Substitutions in a minibinder against bacterial shikimate kinase

Target, bacterial shikimate kinase: MAHWRTPSRIFLVGPMGAGKSTVGRELANLLGLEFIDSDAAIEARTGVSIPWIFDIEGEAGFRAREAAVIDELTGRDGVVVATGGGAVTTPANRDLLGARGVVVYLYTPVSVQLQRTRHDTNRPLLQSDDPEARLQSLLAERDPLYREVADVVVETTGGRARSVARRIVEALQGQPS

Starting minibinder, 63 residues: GVTVSVTPYGVVARVGDLELTARFDSPLARRTARWEIRDGVHRVRMLDARGRPVERAFRVPER

In silico complex, binder last:
Amino acid sequence: MAHWRTPSRIFLVGPMGAGKSTVGRELANLLGLEFIDSDAAIEARTGVSIPWIFDIEGEAGFRAREAAVIDELTGRDGVVVATGGGAVTTPANRDLLGARGVVVYLYTPVSVQLQRTRHDTNRPLLQSDDPEARLQSLLAERDPLYREVADVVVETTGGRARSVARRIVEALQGQPS
Amino acid sequence: GVTVSVTPYGVVARVGDLELTARFDSPLARRTARWEIRDGVHRVRMLDARGRPVERAFRVPER
């Protein structure tokens, strides 16, 4: 990683409701990079929705498609890539993210995740009897994986996406050499 | 202000709601890491898995 240079590849990880797309778009704008959402890229490539992929091919099928898209996107120059919340569960994805760019973990407490996703009727996770407990379990499993790959961790408890993006940019650009 | 800790995964500088990690790519990097915070920069020097010198640096933002 260049010590005082703008990175050409930034990857965002974190749970659903973390603001990866909103922060990612702001980062891309501030740095003059292209923003890409990997879930949107999976849907564009397949022509169907992610729930459809899960129904037809199962989670294993989705993870295989996700890994292929992440490999492609992380090889592109000049990008900010927002990844799906479960992308880090695949070891190959963690290897590519860590090797190819700067990884930013948008840490988001479960209470914020629940608030941001409470009204989303298309999220199977929230159809359990206790969605807060489900989100807590997912975060407990995934938080160590996010932290293992992250160069920067930032808490997104209510700050505006632009403010969060500016702090990340400042940390990555550093002092002139 | 700024606190620094060494974890299994890297040398971490924490400032407010940010953690800035100079990640280790091998046990060799962990054993050879030397770090400082000077003039607002978190800088870590270490050897990579092949024994080559590498440096990671982050500006520590004002809170």

The site centred on the target strand from Val152 to Glu155, flanked by a helix carrying Arg147 and Glu148 and another carrying Arg167, Glu170 and Ala171. Binder residues 17 to 21 ran alongside this strand, forming backbone hydrogen bonds with target Glu155, Val153 and Asp151. Binder residues 58 to 61 lay against the far end of the second helix. All structures here, and all gains, losses and unchanged results, came from computation rather than measurement. Each round was made from, and compared with, the parent sequence, meaning the best design up to that point.

Round 1 combined Asp17Asn + Glu62Pro. Binder Asp17 had paired with the backbone of target Glu155 and formed a salt bridge with target Arg167, while binder Glu62 only grazed target Glu170. Predicted binding was stronger, and both substitutions entered the parent sequence. Asn17 kept the pairing, added a hydrogen bond to the Glu155 backbone and hydrogen-bonded to Arg167. The Pro62 backbone also bonded to Arg167, and binder Leu18 now packed against it. Shedding negative charge near the target's glutamates may have helped, but neither substitution could be credited alone.

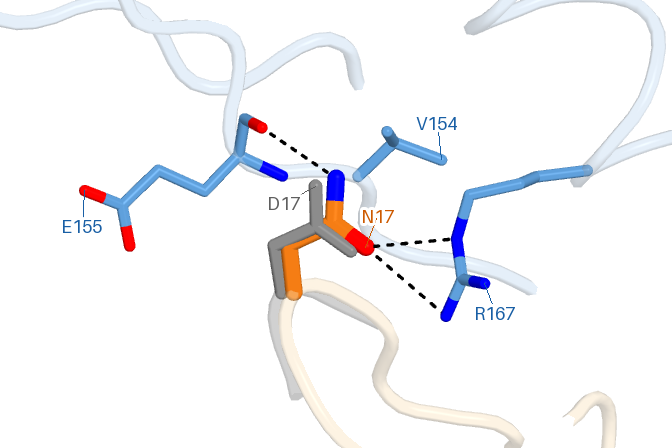
Asp17Asn near target Val154, Glu155 and Arg167, with the old side chain in gray, the new one in orange and target residues in blue. These views use one predicted model apiece and draw its polar contacts as dashes; only those that persist from model to model count as bonds in the text.

Round 2 tried Ser5Asp, at a strand position with no lasting target contact. Predicted affinity stayed about the same, and Ser5 was retained. The aspartate found no partner either, and although binder Arg23 stopped packing on target Gly98, this apparently mattered little.

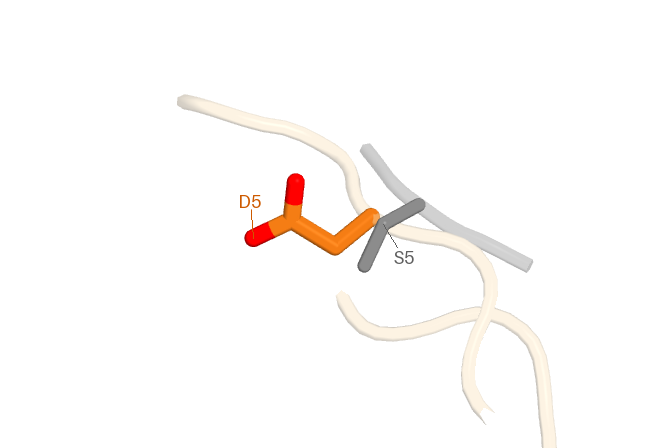
Ser5Asp, with no target residue near enough to be drawn.

Round 3 made Leu20Phe in the pairing strand, where the leucine rested against target Val152. The predicted loss was large, and the leucine stayed. No reliable bound arrangement emerged. A rigid aromatic ring may have been too bulky for the space between the paired strands and the neighbouring helix.

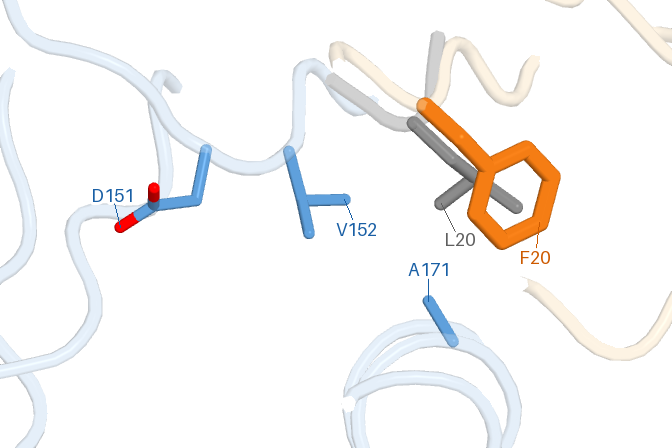
Leu20Phe beside target Asp151, Val152 and Ala171.

In round 4, Leu18Ala shortened a side chain that lay against target Val154 and Arg167. The modelled interaction got much weaker, and the variant was dropped. It could not be placed on the target with confidence, suggesting that a methyl group left too much of this hydrophobic patch uncovered.

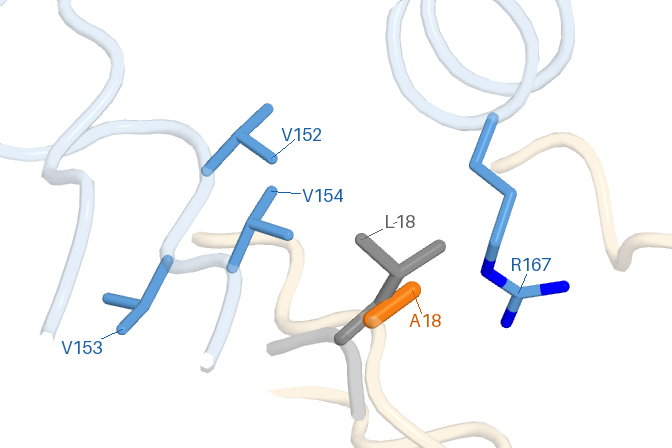
Leu18Ala overlaid on the parent pose, near target Val152, Val154 and Arg167.

Round 5 introduced Arg59Asp. The arginine's contact at this stage was a backbone hydrogen bond with target Ala171. Predicted affinity decreased sharply, so Arg59 remained. The complex became uncertain, and losing a backbone bond would not obviously follow from a side-chain swap. Aspartate favours strands poorly, however, and its charge may have been unwelcome near target Glu170.

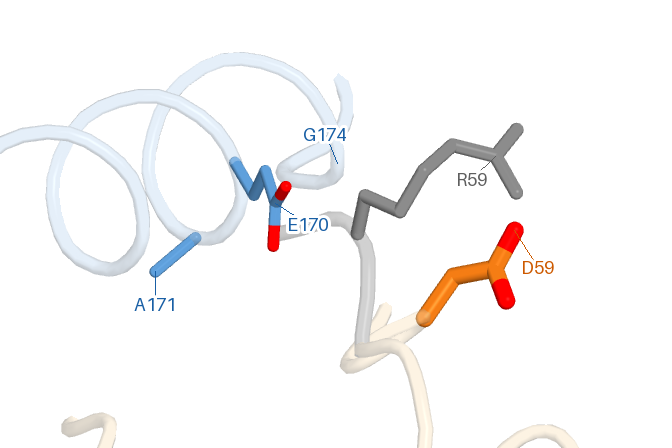
Arg59Asp with target Glu170, Ala171 and Gly174.

Pro61Val followed in round 6, at a loop proline that sat against target Glu170 and Ala171. Predicted binding was far weaker, and the proline was kept. The variant had no dependable binding position. Valine is similarly small and nonpolar, so the ring's shape or its restraint on the backbone was probably what mattered.

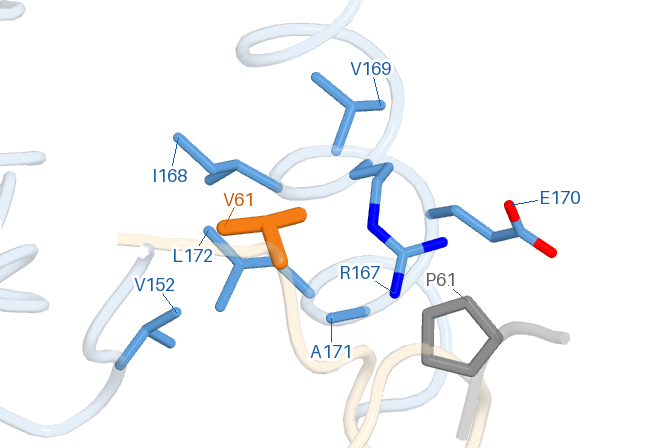
Pro61Val overlaid on the parent pose, near target Arg167, Glu170 and Ala171.

Round 7 tested Asn17Leu. The asparagine had hydrogen-bonded to target Arg167 and to the backbone of target Glu155. The result was a predicted loss, and the parent sequence stood. Leucine kept the backbone pairing and packed on Glu155, but it could not replace the amide's hydrogen bonds. Binder Leu18 also left Arg167, and binder Pro61 left target Glu170 and Ala171. A polar side chain here seemed to help hold the binder against the helix.

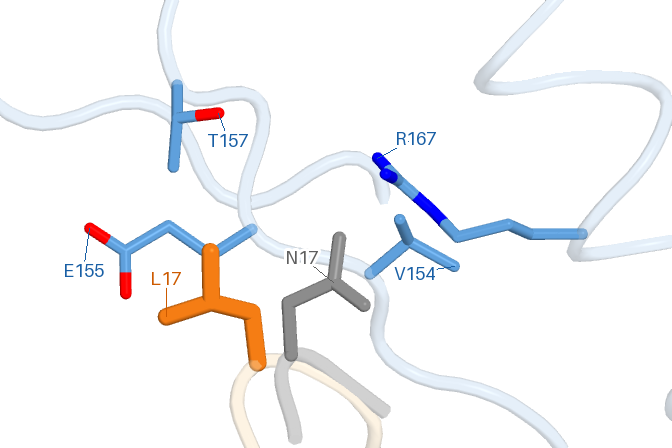
Asn17Leu among target Val154, Glu155, Thr157 and Arg167.

Round 8 reversed a charge with Glu19Arg. The glutamate had formed a salt bridge with target Arg147, besides packing on target Val153 and pairing with its backbone. Predicted affinity fell steeply, and Glu19 was retained. No trustworthy complex was obtained. The substitution removed the salt bridge and probably set two positive charges against each other.

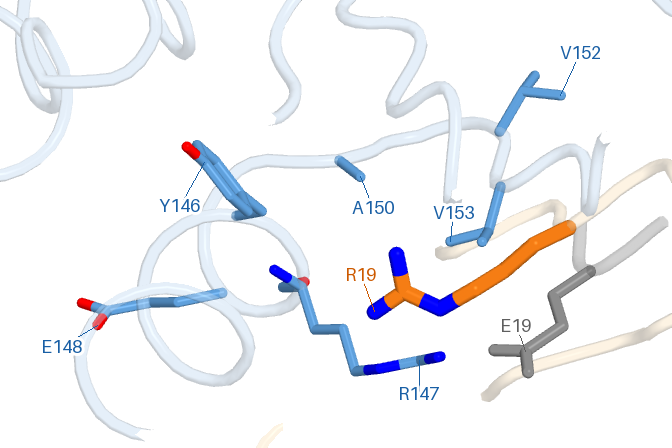
Glu19Arg overlaid on the parent pose, near target Arg147, Glu148 and Val153.

In round 9, Pro8Gln changed a loop residue that had no persistent contact with the target. The modelled interaction got stronger, and Gln8 joined the parent sequence. The glutamine made no lasting contact either, so the interface did not explain the result. A less restrained loop might have let the adjacent binder Tyr9 settle better.

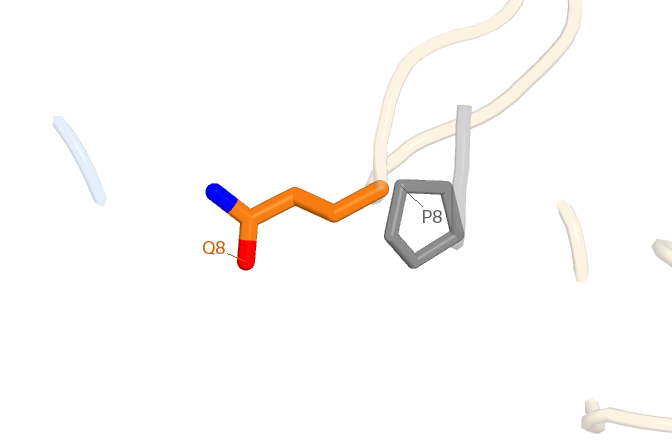
Pro8Gln, with no target residue within drawing range.

Round 10 made Thr21Val, where the threonine was paired through its backbone with target Asp151. This brought a large predicted gain and was carried forward. Valine kept the pairing and also packed on Asp151. Elsewhere, binder Tyr9 reached target Pro144, binder Leu18 reached target Ala171 and binder Arg59 reached target Trp4. Binder Leu20 came away from target Val152, and Arg59 lost its backbone bond to Ala171. Exchanging a hydroxyl for a methyl preserves the branched shape that suits a strand, and the more hydrophobic surface probably allowed closer seating.

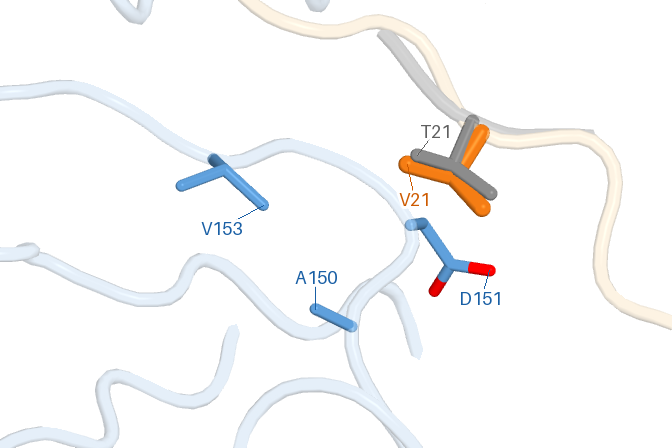
Thr21Val beside target Ala150, Asp151 and Val153.

Round 11 removed a hydroxyl through Tyr9Phe. The tyrosine had lain across target Pro144, Arg147 and Glu148. Predicted binding became much weaker, and Tyr9 stayed. Phenylalanine still touched Arg147 and Glu148 but not Pro144. Binder Arg59 also lost target Trp4, and binder Pro62 lost its bond to target Arg167. The hydroxyl's added reach or polarity may have suited this charged surface, though no hydrogen bond from it had been seen.

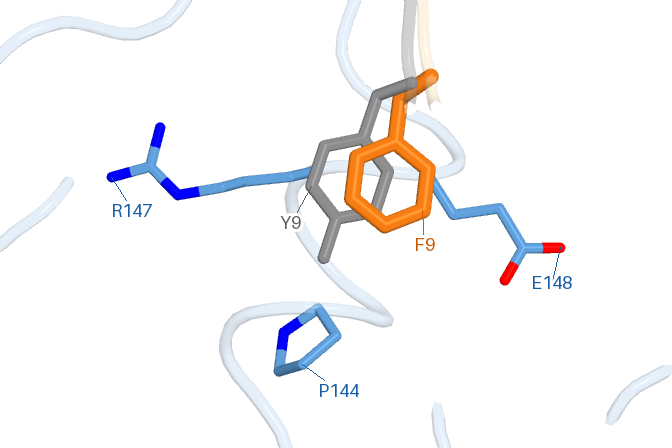
Tyr9Phe against target Pro144, Arg147 and Glu148.

Round 12 paired Val15Trp + Glu19Tyr. The binder's Val15 backbone had hydrogen-bonded to target Arg167, and its Glu19 had engaged target Arg147 and Val153. A large predicted loss followed, and neither substitution was kept. The binder's placement became unreliable. Tyrosine could not form the salt bridge, and tryptophan may have crowded the helix, but the two effects could not be separated.

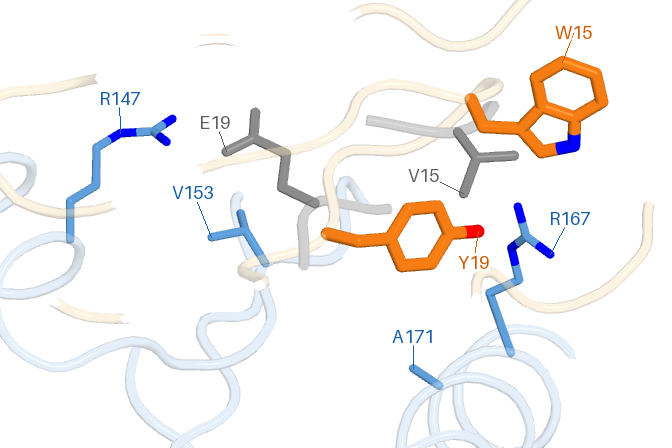
Val15Trp + Glu19Tyr overlaid on the parent pose, near target Arg147, Val153, Arg167 and Ala171.

Round 13 tried Leu18Phe, with the leucine now nestled among target Val154, Arg167 and Ala171. Predicted affinity decreased greatly, and the leucine was retained. The ring touched target Val152, Val154, Arg167 and Ile168, and binder Asn17 gained packing on target Glu155. However, binder Val15 and Asn17 lost their hydrogen bonds to Arg167, and binder Arg59 left target Trp4. Extra bulk apparently disturbed the polar contacts around it. Taken with the alanine result, this pointed to a pocket sized for leucine.

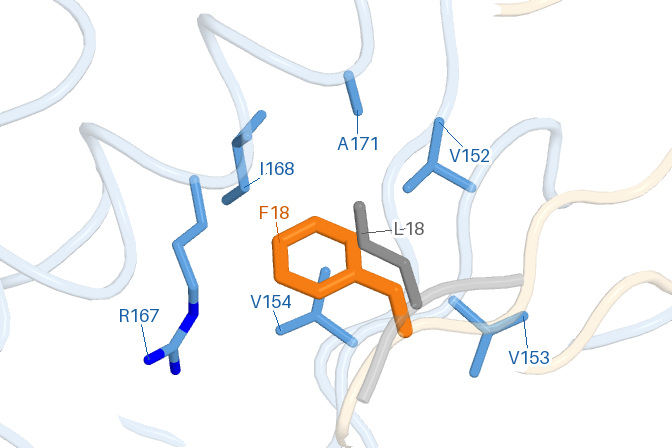
Leu18Phe among target Val152, Val154, Arg167, Ile168 and Ala171.

Glu19Val, in round 14, replaced the residue that bridged to target Arg147 and lay on target Val153. The modelled interaction was far weaker, leaving the parent sequence unchanged. No convincing bound position was found, even though valine suits strands and might have packed on Val153. Every replacement tried here had removed the negative charge, making the salt bridge the likeliest requirement.

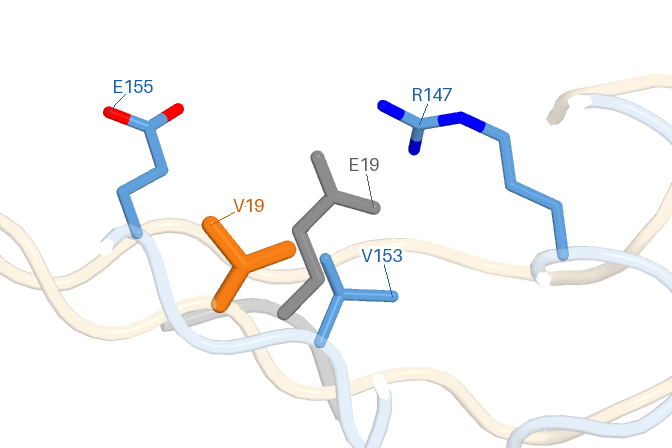
Glu19Val with target Arg147, Val153 and Glu155.

Round 15 introduced Ala57Ser, at a strand residue that just brushed target Gly174 and Pro176. Predicted binding weakened greatly, and the variant was set aside. The serine made no lasting contact, and the binder shifted. Binder Arg34 and Leu47 now met target Glu170, with Arg34 also on Gly174, while binder Tyr9, Arg59 and Pro61 lost target Pro144, Trp4 and Glu170, respectively. Alanine's slight contacts did not account for this, although a polar group may have unsettled the local packing.

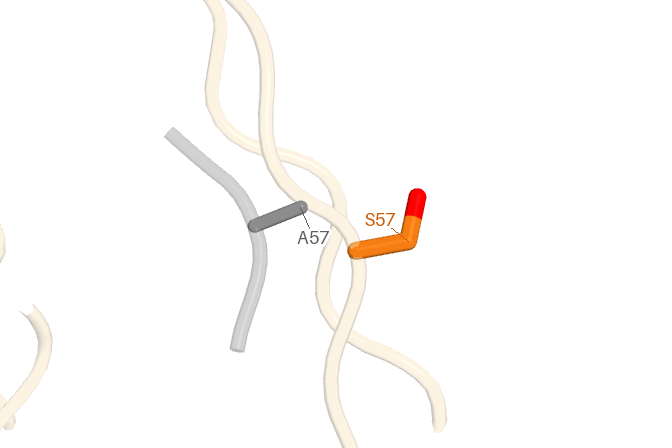
Ala57Ser, with the old binder overlaid on the new pose and no target residue close enough to show.

In round 16, Pro61His replaced the proline resting on target Glu170. The outcome was a large predicted loss, and Pro61 remained. As with valine, the binding position was left uncertain. Since a small nonpolar residue and a larger polar one had fared alike, proline's hold on the loop looked like the common explanation.

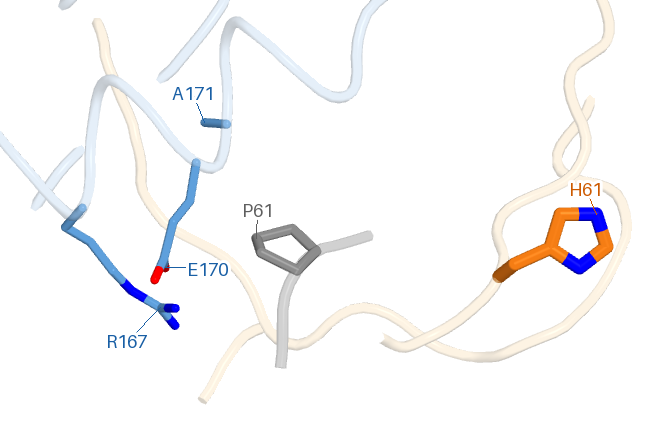
Pro61His overlaid on the parent pose, near target Arg167, Glu170 and Ala171.

Round 17 made Ala57Val at the alanine lying lightly against target Gly174 and Pro176. Predicted affinity was essentially unchanged, and the parent sequence kept alanine. Valine skimmed those residues along with target Ala2, Trp4 and Gln175, without packing firmly. Compared with serine, this suggested that the position tolerated modest extra bulk better than polarity.

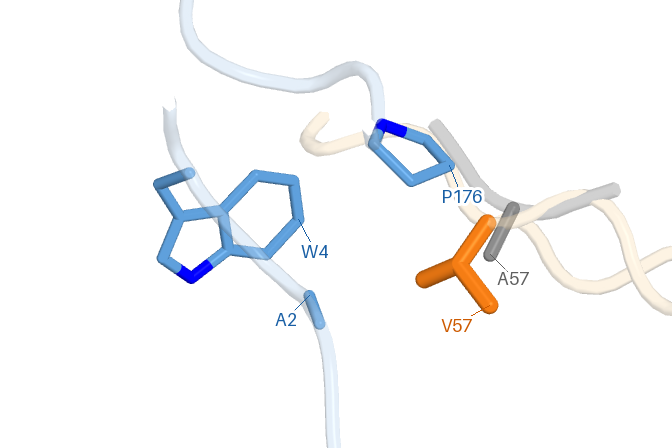
Ala57Val near target Ala2, Trp4 and Pro176.

Round 18 tested Val21Glu, where the valine both paired with and packed on target Asp151. The modelled interaction weakened drastically, so Val21 stayed. The variant could not be positioned reliably. Glutamate probably repelled Asp151, and it also gave up the compact, branched shape shared by threonine and valine.

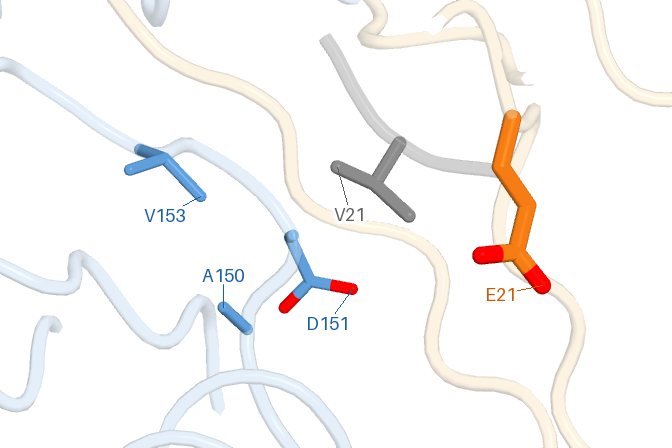
Val21Glu overlaid on the parent pose, near target Ala150, Asp151 and Val153.

Round 19 combined Asn17Ala + Arg59Gln. Binder Asn17 had hydrogen-bonded to target Glu155 and Arg167, and binder Arg59 had packed on target Trp4 and Gly174, with a backbone bond to the latter. Predicted binding was much weaker, and neither substitution was adopted. Ala17 kept only its backbone pairing, and Gln59 only its packing on Gly174. Binder Val15 and Leu18 lost Arg167, although binder Leu20 regained target Val152. Both shorter side chains gave up contacts, so either or both could have been responsible.

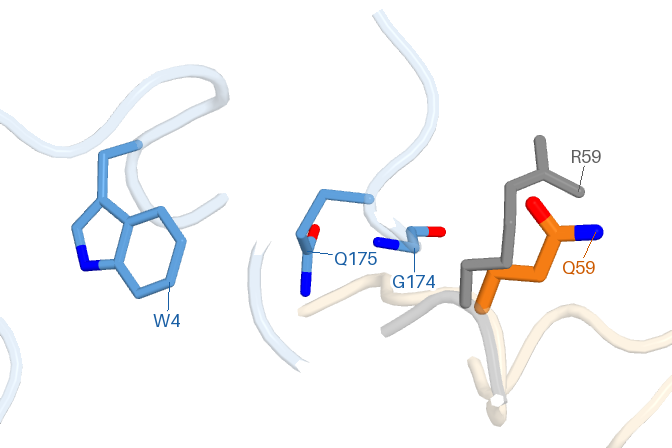
Arg59Gln beside target Trp4, Gly174 and Gln175.

The best design overall was the parent sequence established in round 10, carrying Pro8Gln + Asp17Asn + Thr21Val + Glu62Pro. Its predicted binding was far stronger than that of the starting design, and its interface was modelled with confidence.

Best design: GVTVSVTQYGVVARVGNLELVARFDSPLARRTARWEIRDGVHRVRMLDARGRPVERAFRVPPR

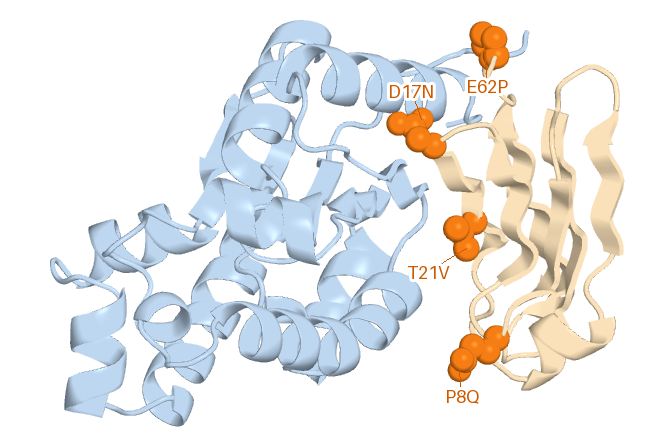
The whole final complex, with the target in pale blue, the binder in pale orange and side chains differing from the start as orange spheres.

The predictions favoured a binder strand paired with target Asp151, Val153 and Glu155, with closely matched side chains along it. These were a hydrogen-bonding asparagine at binder position 17 for target Glu155 and Arg167, leucines at 18 and 20 facing the nonpolar surface around target Val154 and Ala171, glutamate at 19 for target Arg147, and valine at 21 against Asp151. Around that strand, they favoured binder Tyr9 across target Pro144, Arg147 and Glu148, Arg59 by target Trp4 and Gly174, Pro61 on target Glu170, and a small nonpolar residue at 57. Binder Arg23 and Arg56 formed salt bridges with Asp151 but were never varied. Gln8 was favoured without any lasting contact, and Pro62 only in combination with Asn17.

The predictions argued against phenylalanine at binder positions 9, 18 or 20, shrinking Leu18, making position 17 nonpolar, removing the charge at 19, placing an acid at 21 or 59, putting serine at 57, and replacing Pro61.